This site on an esterase from Alphaproteobacteria poses a problem of mixed chemistry. Its helices and an adjoining loop present leucine and alanine side chains among charged groups and exposed backbone, so a binder has to cover nonpolar surface without leaving polar groups buried and unpaired. The binder here is a nanobody (VHH). All structures and outcomes below are computed predictions, and none has been checked by experiment.

Target sequence: MMKNCISQKIIKLGQDVIKDFFLTLRNKLGLAPRPVLNSVPVLIDFTEKQSAYVSQVTLFGYIKTRAGTSWPKLFEDDTYLISLRTARSHFFAACVADLSIFIAARMFTGARLSADQAVRLAVHIAESVLLNHQQDDIDPSAFVDIVHRTRQRAEVMAWEEAATTALAFASSAEAFMKWAPVTDEFKALDEEIMRNSLHLRWIGIRRDIKETLNVEQLLPDLAALAAPSDRSGNSGA

Starting nanobody: QLQLVESGGGLVQAGGSMRLSCAASRNIASIPMGWHRQAPGKQRELVAKIINKNTNYADSVKGRFTISRDNTKNTVYLQMNSLKVEDTAVYYCAADAVLSDETYWGQGTQVTVSS

Residues are numbered sequentially along each chain, not by an antibody scheme. At the start, the binder's CDR3 lies between the target helix carrying Arg120 and His124 and the stretch around Leu225. CDR1 meets target Asp221 and Ala224, while CDR2 reaches Ile44 and Leu131. Each round makes replacements in the baseline, the best design so far, and is compared with it.

## Round 1: A97L+Y104R

In CDR3, Ala97 grazes target Leu225, and Tyr104 rests on target Pro228 and Ser229. The variant ranks higher and becomes the baseline. The pose shifts, with Leu97 covering target Leu225, Ala226 and Ala227 while Arg104 makes only glancing contact. The larger aliphatic side chain probably fills space that alanine left open, though neither replacement is tested alone.

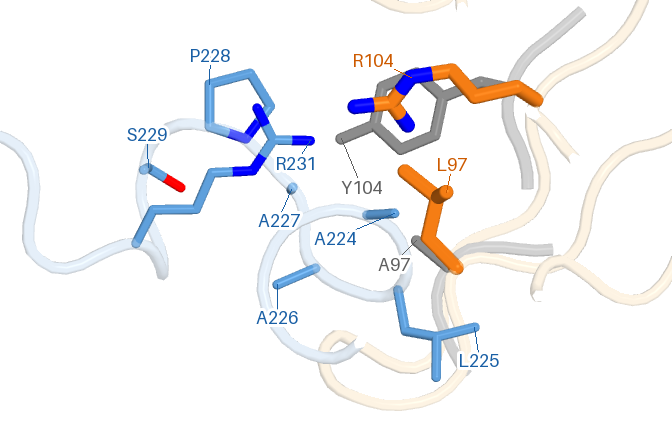
A97L+Y104R beside target Leu225 to Ser229, with old side chains gray, new ones orange and target residues blue. Throughout, dashed lines are the polar contacts of just the one model drawn; the discussion ignores those that don't recur across predictions.

## Round 2: N54L+S100I

Binder Asn54 touches target Asn132, while Ser100 lies against target Ala226 and hydrogen-bonds to Asp230 and the Ala227 backbone. Predicted affinity falls sharply, and the baseline stands. Both new side chains keep the local packing, but Ile100 cannot form serine's hydrogen bonds, a plausible source of the loss.

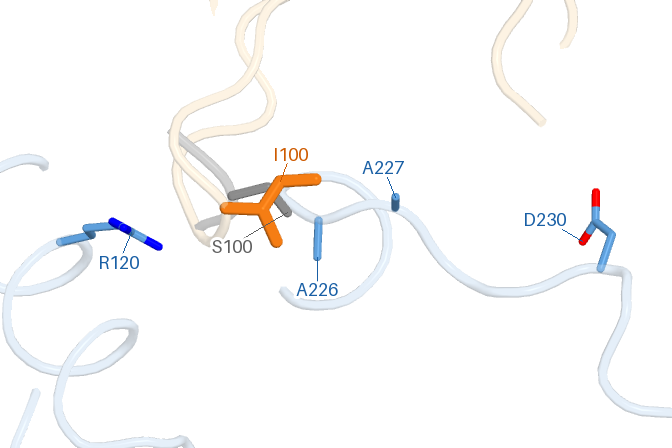
S100I with target Ala226, Ala227 and Asp230.

## Round 3: K49I+I51F

Lys49 and Ile51 of CDR2 both lean on target Leu131. This pair ranks far lower and is dropped. Ile49 finds no lasting partner, Phe51 lies against target His124 and Ser128, and binder Asn54 leaves target Asn132. The ring's new contacts apparently do not make up for uncovering Leu131.

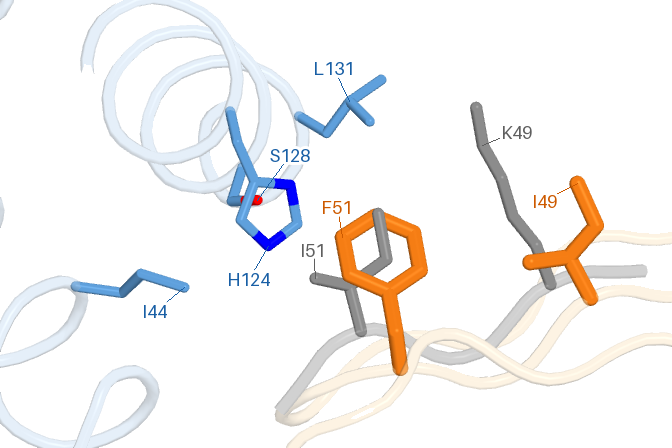
K49I+I51F with target His124, Ser128 and Leu131.

## Round 4: L99F+S100G

Binder Leu99 nestles among target Gln117, Leu121, Leu222, Leu225 and Ala226, and Ser100 bonds to target Ala227 and Asp230. Predicted binding is greatly reduced, so the baseline stays. No reliable pose emerges. A phenyl ring may fit the leucine's pocket poorly, while glycine removes a hydroxyl and may loosen the loop.

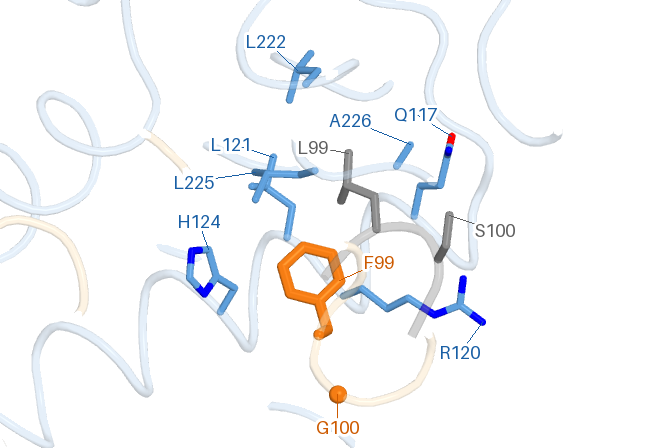
L99F+S100G laid onto the baseline pose, with target Leu121, Leu222 and Leu225.

## Round 5: I31N+V98I

Ile31 of CDR1 sits against target Ala224. Val98 of CDR3 touches target Arg120, His124 and Leu225, pairing backbone to backbone with the last. Predicted affinity rises, and both replacements are kept. Asn31 hydrogen-bonds to the target's Ala224 backbone, binder Arg26 settles against that same alanine, and Ile98 retains valine's partners. The gain could come from the new bond, fuller packing at 98, or both.

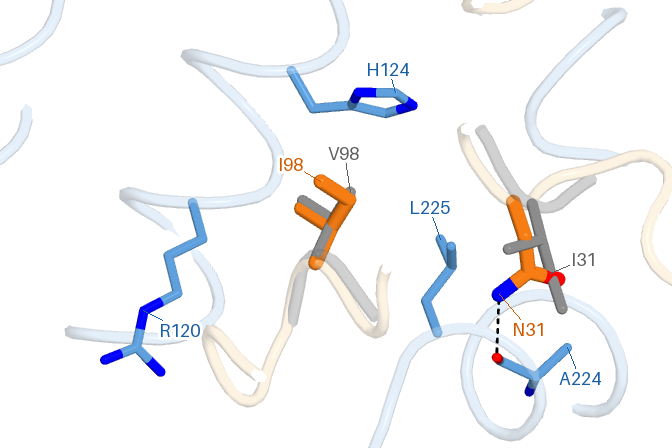
I31N+V98I with target Arg120, His124, Ala224 and Leu225.

## Round 6: I98V+L99Q

Binder Ile98 lies across target Arg120, His124 and Leu225, next to Leu99 in its leucine-lined pocket. The design ranks far lower and is set aside. It cannot be placed on the target with confidence. Since earlier baselines accommodate Val98, the likelier cause is glutamine's polar amide in a nonpolar pocket.

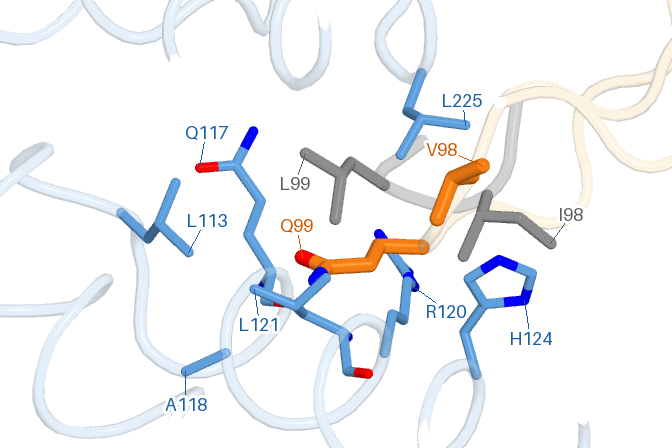
I98V+L99Q laid onto the baseline pose, with target Gln117, Leu121 and Leu225.

## Round 7: D96R+E102S

In CDR3, Asp96 just brushes target Leu225, and Glu102 sits near the similarly charged target Asp230. Predicted binding is improved, making this the new baseline. Arg96 still only brushes Leu225, and Ser102 has no persistent contact. New packing does not explain the gain; relief of repulsion from Asp230 is a reasonable inference, though the replacements are not separated.

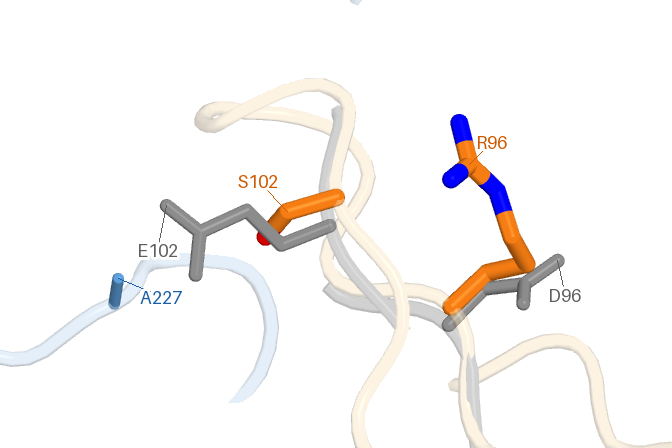
D96R+E102S with target Ala227.

## Round 8: I98V+L99G

Binder Ile98 and Leu99 both bond to the backbone of target Leu225, with side chains reaching target His124 and Leu121 respectively. Predicted affinity falls steeply, leaving the baseline in place. The pose is uncertain, but glycine would leave the pocket empty and make the bonded backbone more flexible.

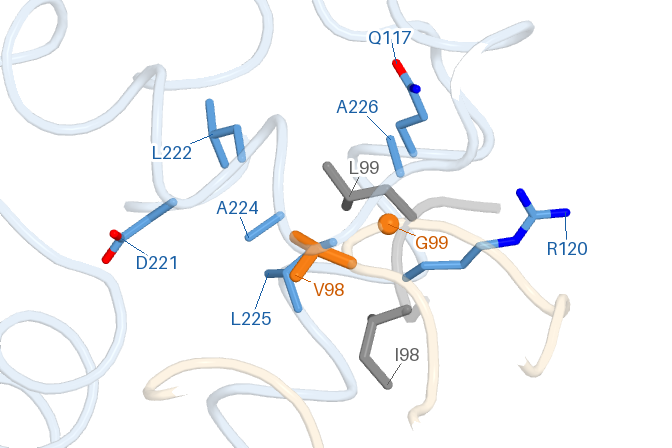
I98V+L99G laid onto the baseline pose, with target Arg120, Leu222 and Leu225.

## Round 9: I51L+I98L

Binder Ile51 contacts target Leu131, and Ile98 contacts target Arg120, His124 and Leu225. The modelled interface deteriorates markedly, and neither replacement is kept. Leu51 trades Leu131 for target His124 and Ser128. Leu98 keeps its partners, but neighbouring Leu99 loses target Leu121. Moving a branch point, even at constant size, seems enough to disturb the fit.

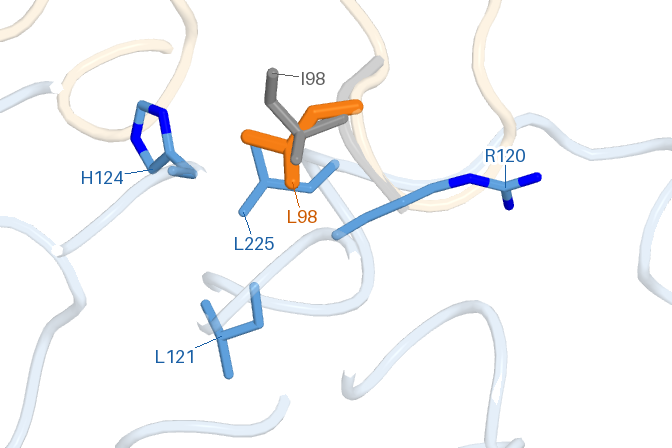
I98L with target Arg120, Leu121, His124 and Leu225.

## Round 10: N31D+L97D

Binder Asn31 bonds to the backbone of target Ala224, and Leu97 covers target Leu225 to Ala227. The result ranks far below the baseline and is discarded. It has no dependable pose. Aspartate cannot donate a side-chain hydrogen bond as asparagine does, and at 97 it would press a charge against nonpolar surface, so either change could be costly.

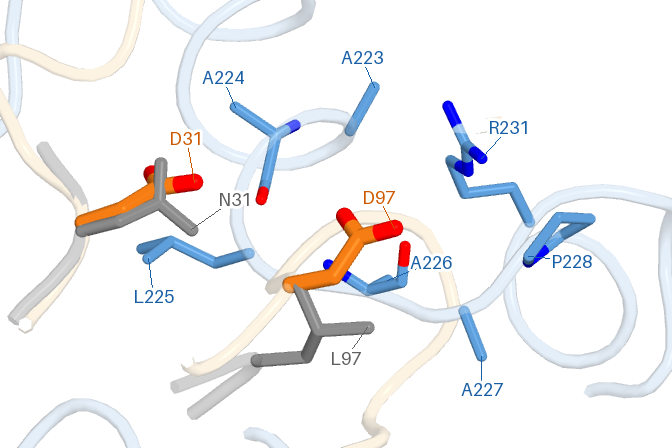
N31D+L97D laid onto the baseline pose, with target Ala224 to Ala227.

## Round 11: I98K+D101Q

Binder Ile98 and Asp101 both touch target Arg120, with Ile98 also meeting His124 and Leu225. Predicted binding is much reduced, and the baseline holds. With no trustworthy pose, the reason is conjecture: adding a positive charge and removing a negative one beside Arg120 probably creates repulsion.

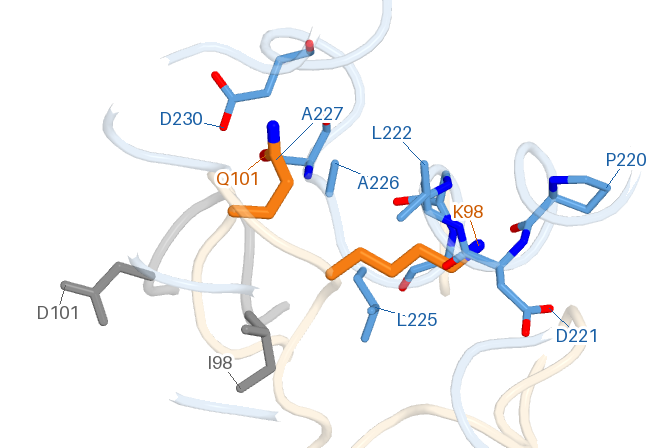
I98K+D101Q laid onto the baseline pose, with target Asp221, Leu225 and Asp230.

## Round 12: I51Y+I98L

Ile51 of CDR2 rests on target Leu131, while Ile98 of CDR3 spans target Arg120, His124 and Leu225. The variant ranks much lower and is not retained. Tyr51 reaches target Ile44 and hydrogen-bonds to His124, but leaves Leu131. Leu98 loses target Arg120, and binder Pro32, Asn52 and Asn54 all lose packing. The new bond appears to come at the expense of the surrounding fit.

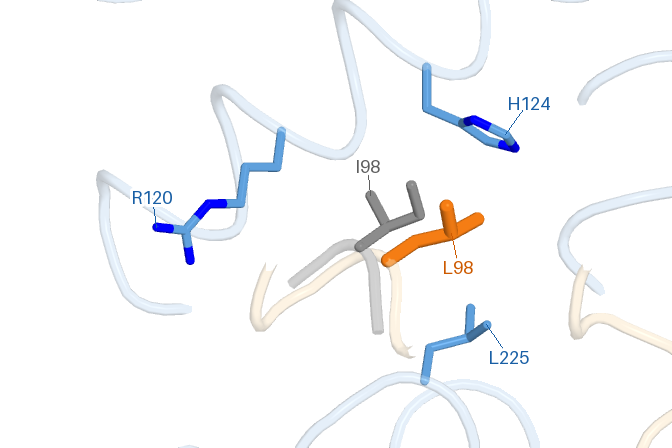
I98L with target Arg120, His124 and Leu225.

## Round 13: R26Y+L99Q

Arg26 of CDR1 touches target Ala224 and bonds to its backbone, though it lies near target Arg231. Binder Leu99 occupies the pocket. A large fall in predicted affinity leaves the baseline unchanged. As with the earlier Gln99 variant, no convincing pose is found, which again suggests that the pocket disfavors an amide. Losing Arg26's bond may add to the cost.

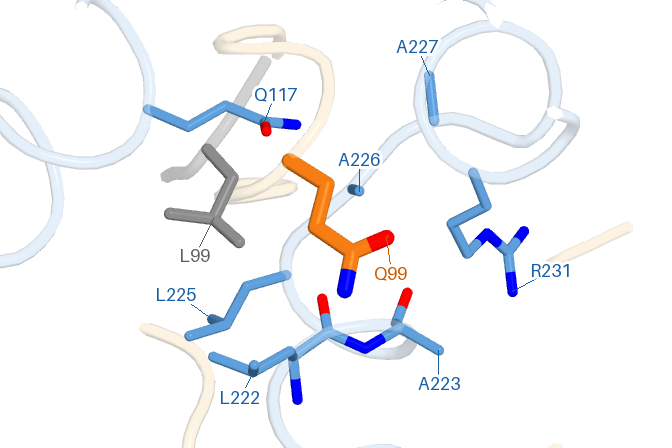
L99Q laid onto the baseline pose, with target Gln117, Leu222 and Leu225.

## Round 14: S30W+N52F

Ser30 of CDR1 hydrogen-bonds to target Asp221 and touches Leu225, and Asn52 of CDR2 lies against target Ile44. The modelled interface deteriorates severely, so the pair is dropped. Trp30 lies on target Val40 and Pro41, and Phe52 on target Pro41, Ile44 and Ser128. This aromatic packing seemingly cannot replace what the small hydroxyl provides.

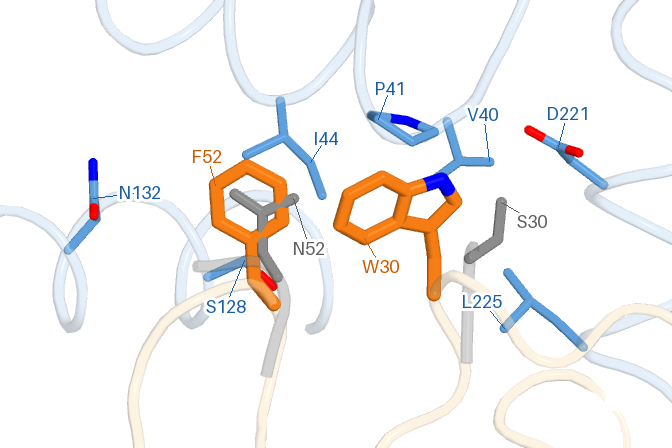
S30W+N52F with target Val40, Pro41, Ile44 and Asp221.

## Round 15: S30T+N52R

The same binder positions change again: Ser30, bonded to target Asp221, and Asn52, on target Ile44. The design ranks lower, and the baseline remains. Arg52 forms salt bridges with target Asp45 and Glu48, while Thr30 touches Asp221 without bonding to it. The lost bond may outweigh the bridges, which often yield little when exposed to water.

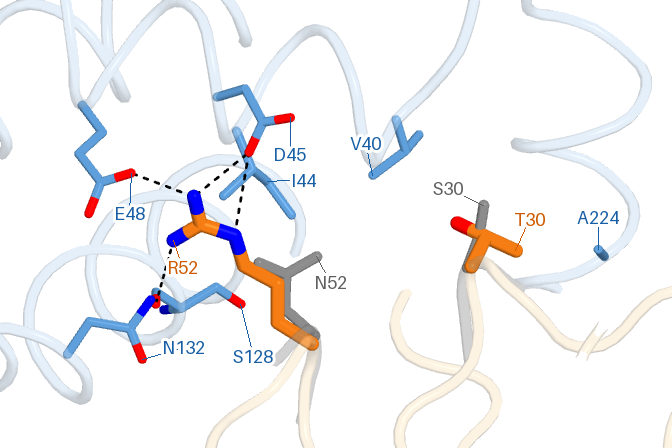
S30T+N52R with target Ile44, Asp45 and Glu48.

## Round 16: R26V+L99I

Binder Arg26 bonds to the backbone of target Ala224, and Leu99 reaches target Leu121 within the pocket. Predicted binding is strongly reduced, and neither change carries forward. Val26 makes no stable contact, while Ile99 keeps the backbone bonds and most pocket partners but misses Leu121. Either loss could be responsible, and new contacts from binder Asn31 and Ser100 to target Leu225 do not compensate.

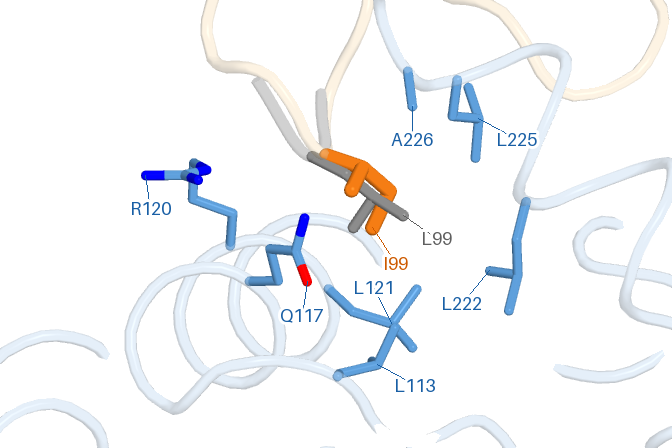
L99I with target Gln117, Leu121, Leu222 and Leu225.

## Round 17: L97I+S100E

Binder Leu97 lies along target Leu225 to Ala227, and Ser100 bonds to target Asp230 and the Ala227 backbone. The pair ranks far lower and is discarded. Ile97 keeps leucine's partners, whereas Glu100 rests on target Ala226 and Ala227 without serine's bonds. That loss, along with an acid near Asp230, is the likelier explanation.

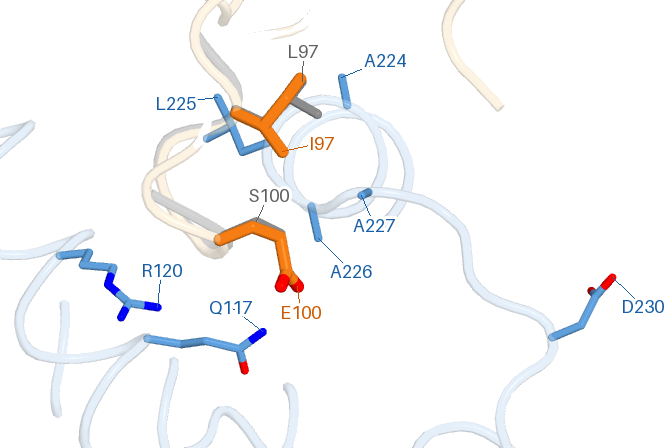
L97I+S100E with target Leu225, Ala226, Ala227 and Asp230.

## The resulting design

The best design is the baseline from round 7, carrying I31N+D96R+A97L+V98I+E102S+Y104R. It ranks far higher than the start, and its interface is predicted with confidence.

Final nanobody: QLQLVESGGGLVQAGGSMRLSCAASRNIASNPMGWHRQAPGKQRELVAKIINKNTNYADSVKGRFTISRDNTKNTVYLQMNSLKVEDTAVYYCAARLILSDSTRWGQGTQVTVSS

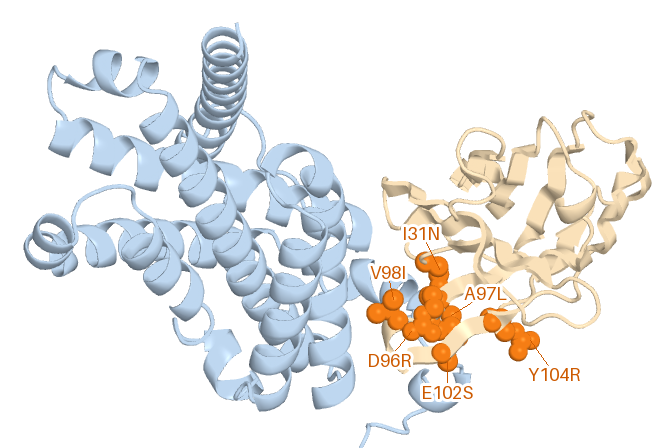
The whole final complex, with the target pale blue, the binder pale orange and side chains that differ from the start as orange spheres.

## What this target wants

Because every replacement comes paired with another, preferences at single positions are inferences. The predictions favor an aliphatic CDR3 core: Leu97 over target Leu225 to Ala227, Ile98 against target Arg120 and His124, and Leu99 among target Leu121, Leu222 and Leu225. The backbone of binder residues 98 and 99 pairs with that of target Leu225. Shape appears to matter alongside hydrophobicity, since every variant replacing Leu99 ranks far lower, as do both carrying Leu98.

Around this core, the models favor well-placed hydrogen-bond donors: binder Ser30 to target Asp221, Asn31 and Arg26 to the target's Ala224 backbone, and Ser100 to target Ala227 and Asp230. In CDR2, they favor keeping Ile51 on target Leu131.

The predictions argue against charged or polar side chains at binder positions 97 to 99, acids near target Asp230, and aromatic bulk at binder positions 30, 51 and 52. An added ring contact or salt bridge is no assurance of higher predicted affinity when an existing hydrogen bond or close fit is lost with it.